# Fitting a nanobody to a charged patch on a GCN5 family acetyltransferase

This site on a GCN5 family acetyltransferase from Eubacteriales poses a mixed chemical problem. Acidic side chains surround a lysine, with hydrophobic groups close by. A binder must offset the cost of stripping water from the charges while also fitting the nonpolar surface.

Target sequence: MSDSYTISDDKTKLQLDEIKKLMEQTYWAKKRTKEICAKAIEHSTCYGVYDQNDLQIGFARVLTDYTTTFYLCDVIIDKEHRGKGLGKRLVKYISEDEDFMELYGLLVTSNAHRFYEPLGFKRDSRIFMHKPVRRIPKI

Starting nanobody: QVQLVESGGGLVQAGGSLRLSCAASGISFSPLDLAWYRQDPGKQRALVARIMSTGKTRYDDSVKGRFTISRDNAKNTVHLQMNSLKPEDTAVYYCNAYSISEQTHYWGQGTQVTVSS

Here is the predicted structure of the unmutated complex.
Amino acid sequence: MSDSYTISDDKTKLQLDEIKKLMEQTYWAKKRTKEICAKAIEHSTCYGVYDQNDLQIGFARVLTDYTTTFYLCDVIIDKEHRGKGLGKRLVKYISEDEDFMELYGLLVTSNAHRFYEPLGFKRDSRIFMHKPVRRIPKI
Amino acid sequence: QVQLVESGGGLVQAGGSLRLSCAASGISFSPLDLAWYRQDPGKQRALVARIMSTGKTRYDDSVKGRFTISRDNAKNTVHLQMNSLKPEDTAVYYCNAYSISEQTHYWGQGTQVTVSS
């Protein structure tokens, strides 16, 4: 059964006001400003999920060299549109993108491991290292 | 003020080649997504090719394999190499730049491409 949601990597379709609202629903980017969102988008491959009225109700951002590795971040579906498999559709769409399908994919998550694992991501704490932020960033 | 200036259009025989160029000024170039659109009489502008700030490219299916978009951030230019031209490629071609921070499209004045059979 088809629905009327669409997914696109066309940055001209991104709606910065809606992305700001989506970030406010996350635990990691709740206070991110529109200016920071725009700057990050300029340096990323970005995806929007759109409803039947072309309102943006989902977002994802990819950092990549297009050659070896991609880092998937800022995956979010609007709270009112969850429970419909849209997050899985979005990550699958990204993972199957011809630019990324053969690259090493990375992400971090505190509580969504069971969401990503069926999509081919594996938890491996033995090789993971990160450098925590030493200062509270201005965001 | 932002300006986009196209060049390189003209008349060419079918099977020939043209190289369109677009020089941008008045705005920081590297964060822009750049594109070429075409316009047929009485129709809306249609995307031909896009090159994003990241270097990722997209092409309309009708030009894939024949046209190549490229950008030179040092010279603030975007180019469209048009090979194996067909009469149906005849149109006005517009340079476009999109700024996500301003959520704004900027347009050139257009350059005519005419492909004779």
């Amino acid at each position: 059964m088809s629905d009327s949601y669409t997914i696109s990597d066309d940055k001209t379709k991104l709606q910065l006001d809606e992305i700001k609202k989506l970030m406010e629903q996350t635990y990691w980017a709740k206070k991110r400003t529109k200016e920071i969102c725009a700057k990050a988008i300029e340096h990323s491959t970005c995806y929007g999920v759109y409803d039947q009225n072309d309102l943006q109700i989902g977002f994802a951002r990819v950092l990549t060299d297009y050659t070896t590795t991609f880092y998937l971040c800022d995956v979010i579906i609007d709270k009112e549109h969850r429970g419909k498999g849209l997050g899985k559709r979005l990550v699958k769409y990204i993972s199957e993108d011809e630019d990324f399908m053969e690259l090493y994919g990375l992400l971090v998550t505190s509580n969504a491991h069971r969401f990503y694992e069926p999509l081919g991501f594996k938890r491996d704490s033995r090789i993971f290292m990160h450098k925590p932020v030493r200062r509270i960033p201005k965001i | 003020q932002v300006q986009l200036v196209e060049s390189g259009g003209g008349l060419v025989q079918a099977g020939g080649s043209l190289r369109l160029s677009c020089a941008a000024s008045g705005i920081s170039f590297s964060p822009l997504d750049l594109a070429w659109y075409r316009q047929d009489p009485g129709k809306q502008r249609a995307l031909v090719a896009r090159i994003m700030s990241t270097g990722k490219t997209r092409y309309d299916d009708s030009v894939k394999g024949r046209f190549t978009i490229s950008r030179d951030n040092a010279k603030n230019t975007v180019h469209l190499q048009m090979n194996s031209l067909k009469p149906e490629d005849t149109a006005v071609y517009y340079c476009n730049a999109y700024s996500i921070s301003e959520q704004t499209h900027y347009w050139g004045q257009g350059t005519q491409v005419t492909v004779s059979s």

Numbering runs sequentially along each chain and follows no antibody scheme. All mutations are in the binder. The structures, and every verdict on whether binding rises or falls, come from computation rather than measurement.

## Around target D10, K11 and T12

Trial 1 assesses R50Y, and its predicted binding is far weaker than that of the starting design. In CDR2, R50 forms a salt bridge with target D10. Tyrosine has no positive charge to offer, and the variant finds no reliable binding position.

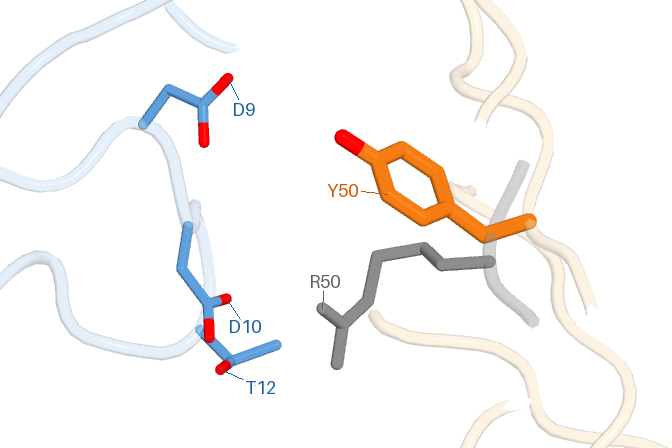
R50Y near target D9, D10 and T12, with the old side chain gray, the new one orange and target residues blue. The close-ups each come from a single predicted structure, whose polar contacts are dashed; only those that persist from model to model count as bonds in the text.

Trial 2 makes Y98L in CDR3, and the modelled hold is much looser. Y98 rests against target T12. Leucine may be unable to replace the broad ring, though the variant's placement is too uncertain to tell.

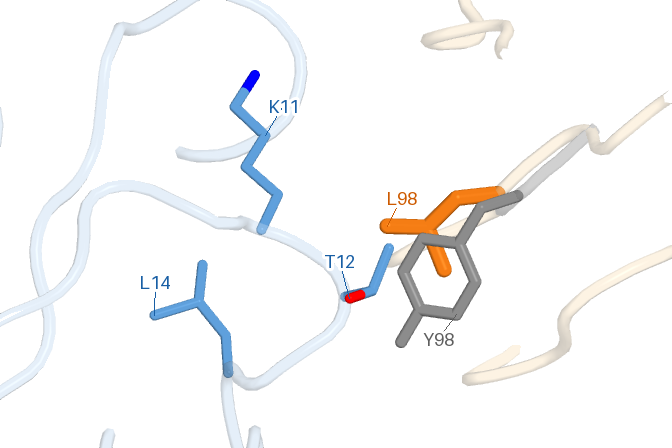
Y98L near target K11, T12 and L14.

Trial 3, D33W in CDR1, probably brings a large loss in predicted affinity. D33 pairs with the positive charge of target K11. Tryptophan removes that pairing and adds bulk, and no convincing complex emerges.

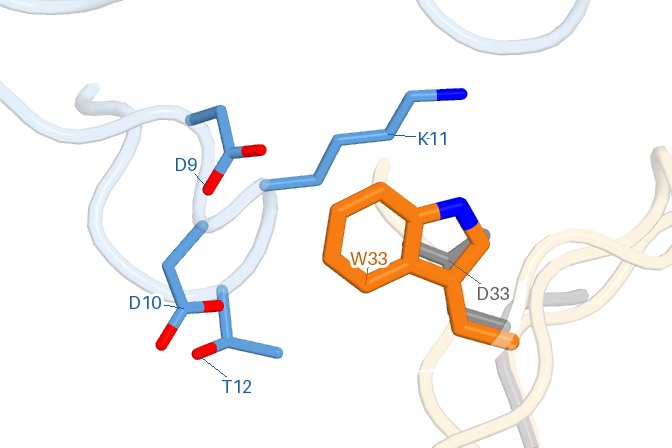
D33W near target D9, D10, K11 and T12.

## From target Y66 to K11 and E42

In trial 4, T54V, the computed interaction gains strength over the starting design. In CDR2, T54 touches target S44 and Y66 and hydrogen-bonds to Y66. Valine, similar in shape but with a methyl replacing the hydroxyl, gives up that bond, keeps both neighbors and also touches target H43. Nonpolar packing seems worth more here than the hydrogen bond. T54V becomes the best design so far and is carried forward.

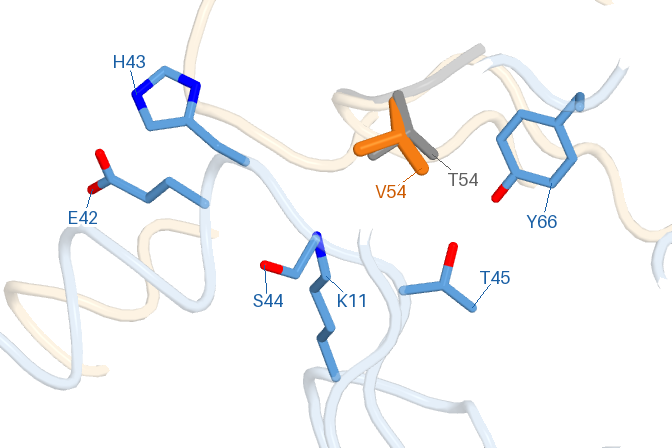
T54V near target H43, S44 and Y66.

Trial 5 tests D33K, with predicted binding far below that of the best design so far. D33 both lies against target K11 and bridges to it. The variant has no dependable docking position, plausibly because attraction turns into repulsion.

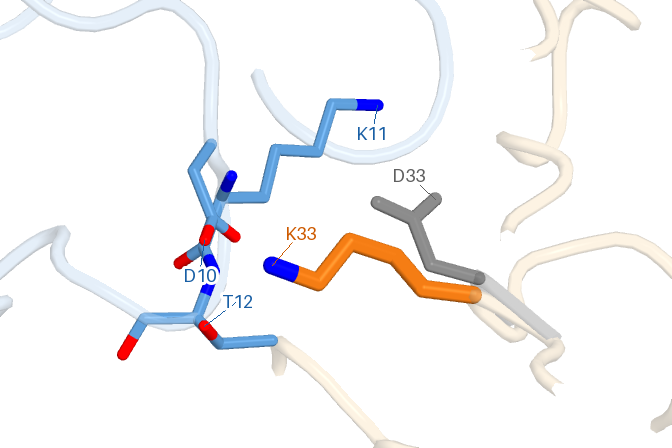
D33K, laid onto the earlier design's pose, near target D10, K11 and T12.

Trial 6 introduces P31E in CDR1, and the expected grip loosens sharply. P31 sits against target E42, whereas the variant cannot be placed with confidence. Glutamate may repel E42, and the loop may also miss proline's rigidity.

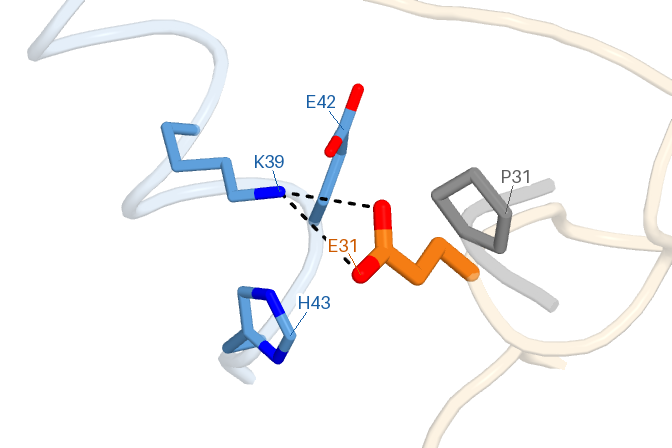
P31E near target K39, E42 and H43.

## The target's D10 loop and E42 helix

Trial 7, R50T, reads as a loss in predicted affinity. Short, neutral threonine gives up the salt bridge to target D10 and makes no lasting contact. Binder S53 also loses its hydrogen bond to target K11, so the effect appears to spread.

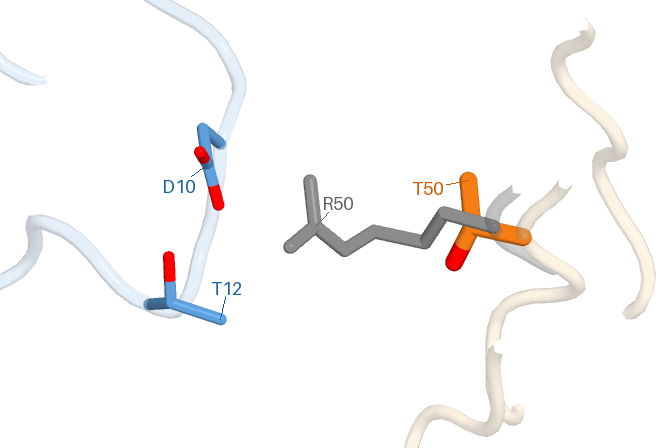
R50T near target D10 and T12.

With I100V in trial 8, the modelled interaction loses strength. In CDR3, I100 contacts target A38, I41 and E42 along a helix. Valine, one carbon smaller, keeps A38 and I41 but trades E42 for K11, which suggests that covering E42 matters.

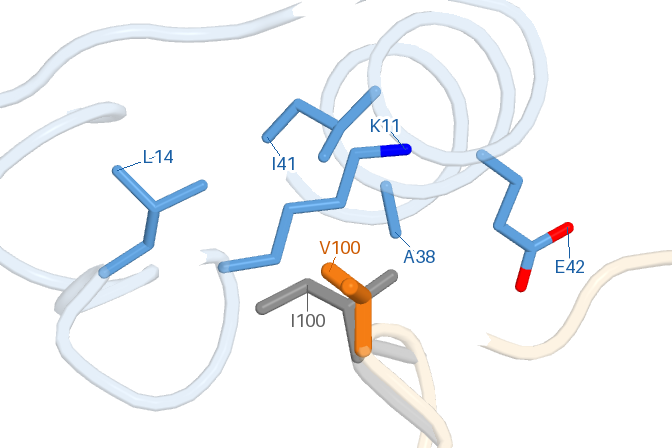
I100V near target K11, A38, I41 and E42.

Trial 9 examines R50H, which is predicted to bind more weakly than the best design so far. Histidine, shorter and mostly neutral, keeps no stable contact in place of the bridge to target D10. Binder Q103 gains packing on target L16, but binder D33, M52 and I100 lose theirs on K11, D9 and A38, respectively.

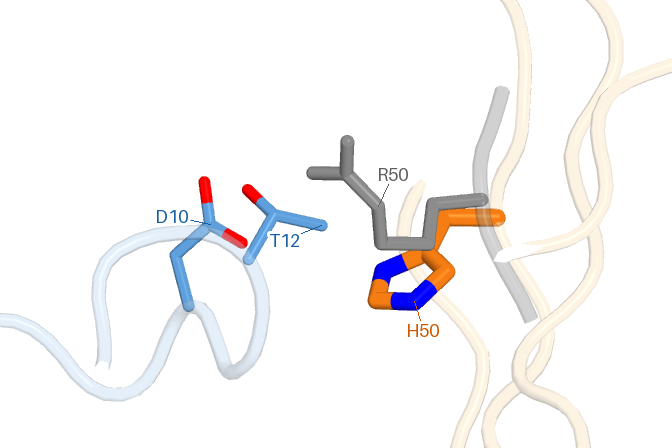
R50H near target D10 and T12.

Trial 10 makes S53D in CDR2, and the computed hold is far looser. S53 hydrogen-bonds to target K11 and to the backbone of E42. Aspartate might seem suited to the lysine, yet it makes no persistent contact, perhaps because it cannot donate a hydrogen bond and brings negative charge near E42. Binder M52 and V54 also lose contact with target D9 and S44, respectively.

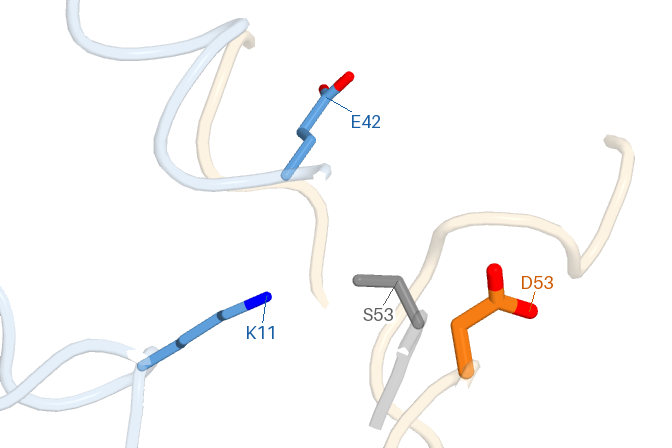
S53D near target K11 and E42.

## Between target D9 and T45

Trial 11, M52N in CDR2, probably brings a gain in predicted affinity. Methionine leans on target D9, while the smaller, polar asparagine hydrogen-bonds to T45 on a target strand. Binder R50 gains a salt bridge to D9 and a hydrogen bond to its backbone. Binder K56 gives up its own bridge to D9 and settles against T45. The benefit may come from this whole rearrangement. T54V/M52N is now the best design so far.

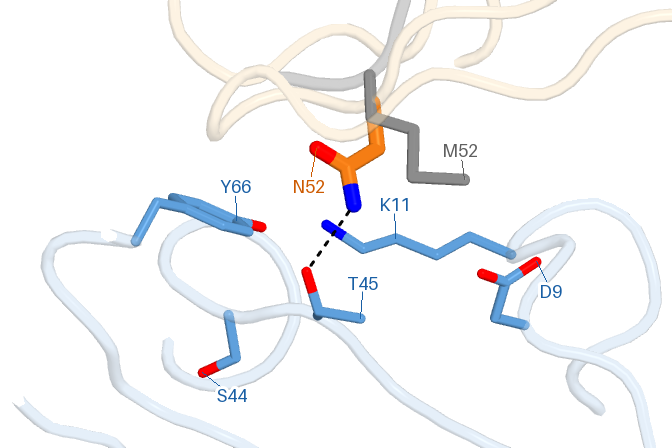
M52N near target D9 and T45.

In trial 12, N52H, the expected interaction loses much of its strength. Histidine drops the hydrogen bond to target T45 and lies against D9, as methionine did, while binder R50 loses its bond to the D9 backbone. Both larger residues may crowd the space that R50 uses.

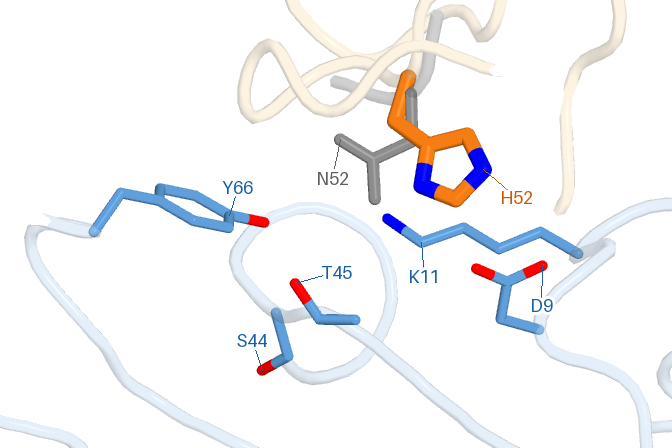
N52H near target D9 and T45.

## Target K11 and its flanks

Trial 13 assesses D33S, whose predicted binding is far weaker than that of the best design so far. Aspartate packs and pairs with target K11, but serine only grazes it. Since bulky, positive and small neutral replacements all fare poorly, the negative charge is probably what counts.

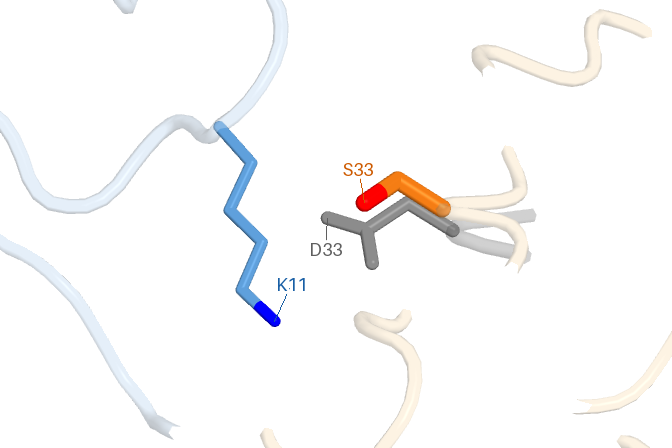
D33S near target K11.

Trial 14 makes I100L, and the modelled grip is much looser. In the best design so far, I100 contacts target L16, I41 and E42, whereas leucine reaches A38 and I41. Binder R50 also loses its bridge to target D10, and binder Y98 its packing on K11. Leucine matches isoleucine in size but, like valine, misses E42, so exact shape seems important.

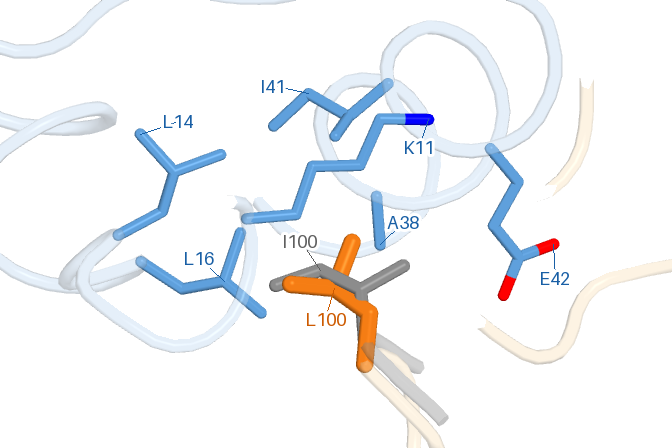
I100L near target L16, A38, I41 and E42.

Trial 15, R50Q, reads as a large loss in predicted affinity. R50 now packs and pairs with target D9 and D10 and bonds to the D9 backbone, while glutamine offers only a hydrogen bond to D10. Binder D33 loses its bridge to target K11, and binder N52 and K56 leave T45. New contacts, N52 against K11 and a K56 bridge to D9, apparently do not compensate.

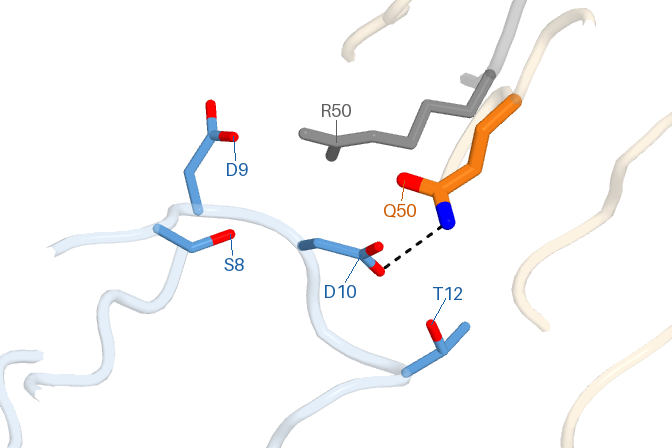
R50Q near target D9 and D10.

With R50K in trial 16, the computed interaction is much weaker than that of the best design so far. Lysine retains the salt bridge to target D10 but none of the contacts with D9. Charge alone therefore seems insufficient: arginine's longer reach and broad guanidinium group can engage both aspartates.

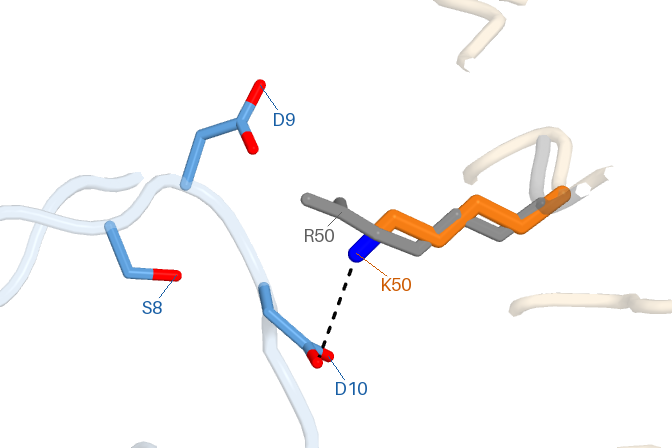
R50K near target S8, D9 and D10.

## The whole interface

The best design overall is T54V/M52N. It is predicted to bind far better than the start, with moderate confidence in the modelled interface.

Final nanobody: QVQLVESGGGLVQAGGSLRLSCAASGISFSPLDLAWYRQDPGKQRALVARINSVGKTRYDDSVKGRFTISRDNAKNTVHLQMNSLKPEDTAVYYCNAYSISEQTHYWGQGTQVTVSS

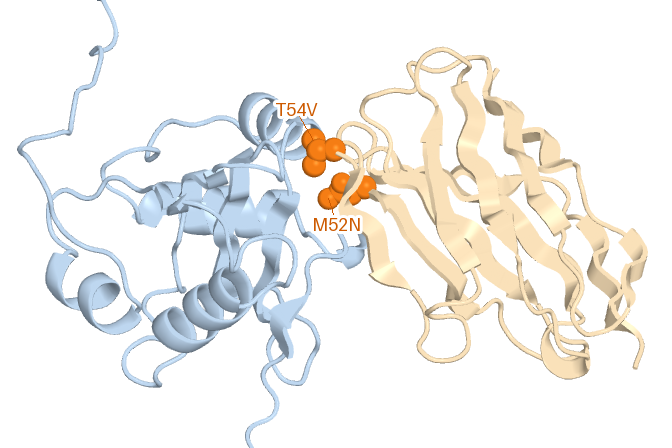
The final complex, with the target pale blue, the binder pale orange and side chains that differ from the start as orange spheres.

The predictions favor a binder that answers the target's charges precisely, with arginine at 50 for target D9 and D10 and aspartate at 33 for target K11. In CDR2 they favor serine at 53 to link K11 with the E42 backbone, compact, polar asparagine at 52 for T45, and nonpolar valine at 54 against H43, S44 and Y66. Further packing comes from proline at 31 on E42, tyrosine at 98 on K11 and T12, and isoleucine at 100 on L16, I41 and E42. Binder K56 and R58 also pair with target aspartates, though neither is tested by mutation.

The predictions argue against removing the charge at 33 or 50, adding acids at 31 or 53 near target E42, and placing larger residues at 52. They also discourage some swaps that look conservative, namely lysine at 50 and valine or leucine at 100.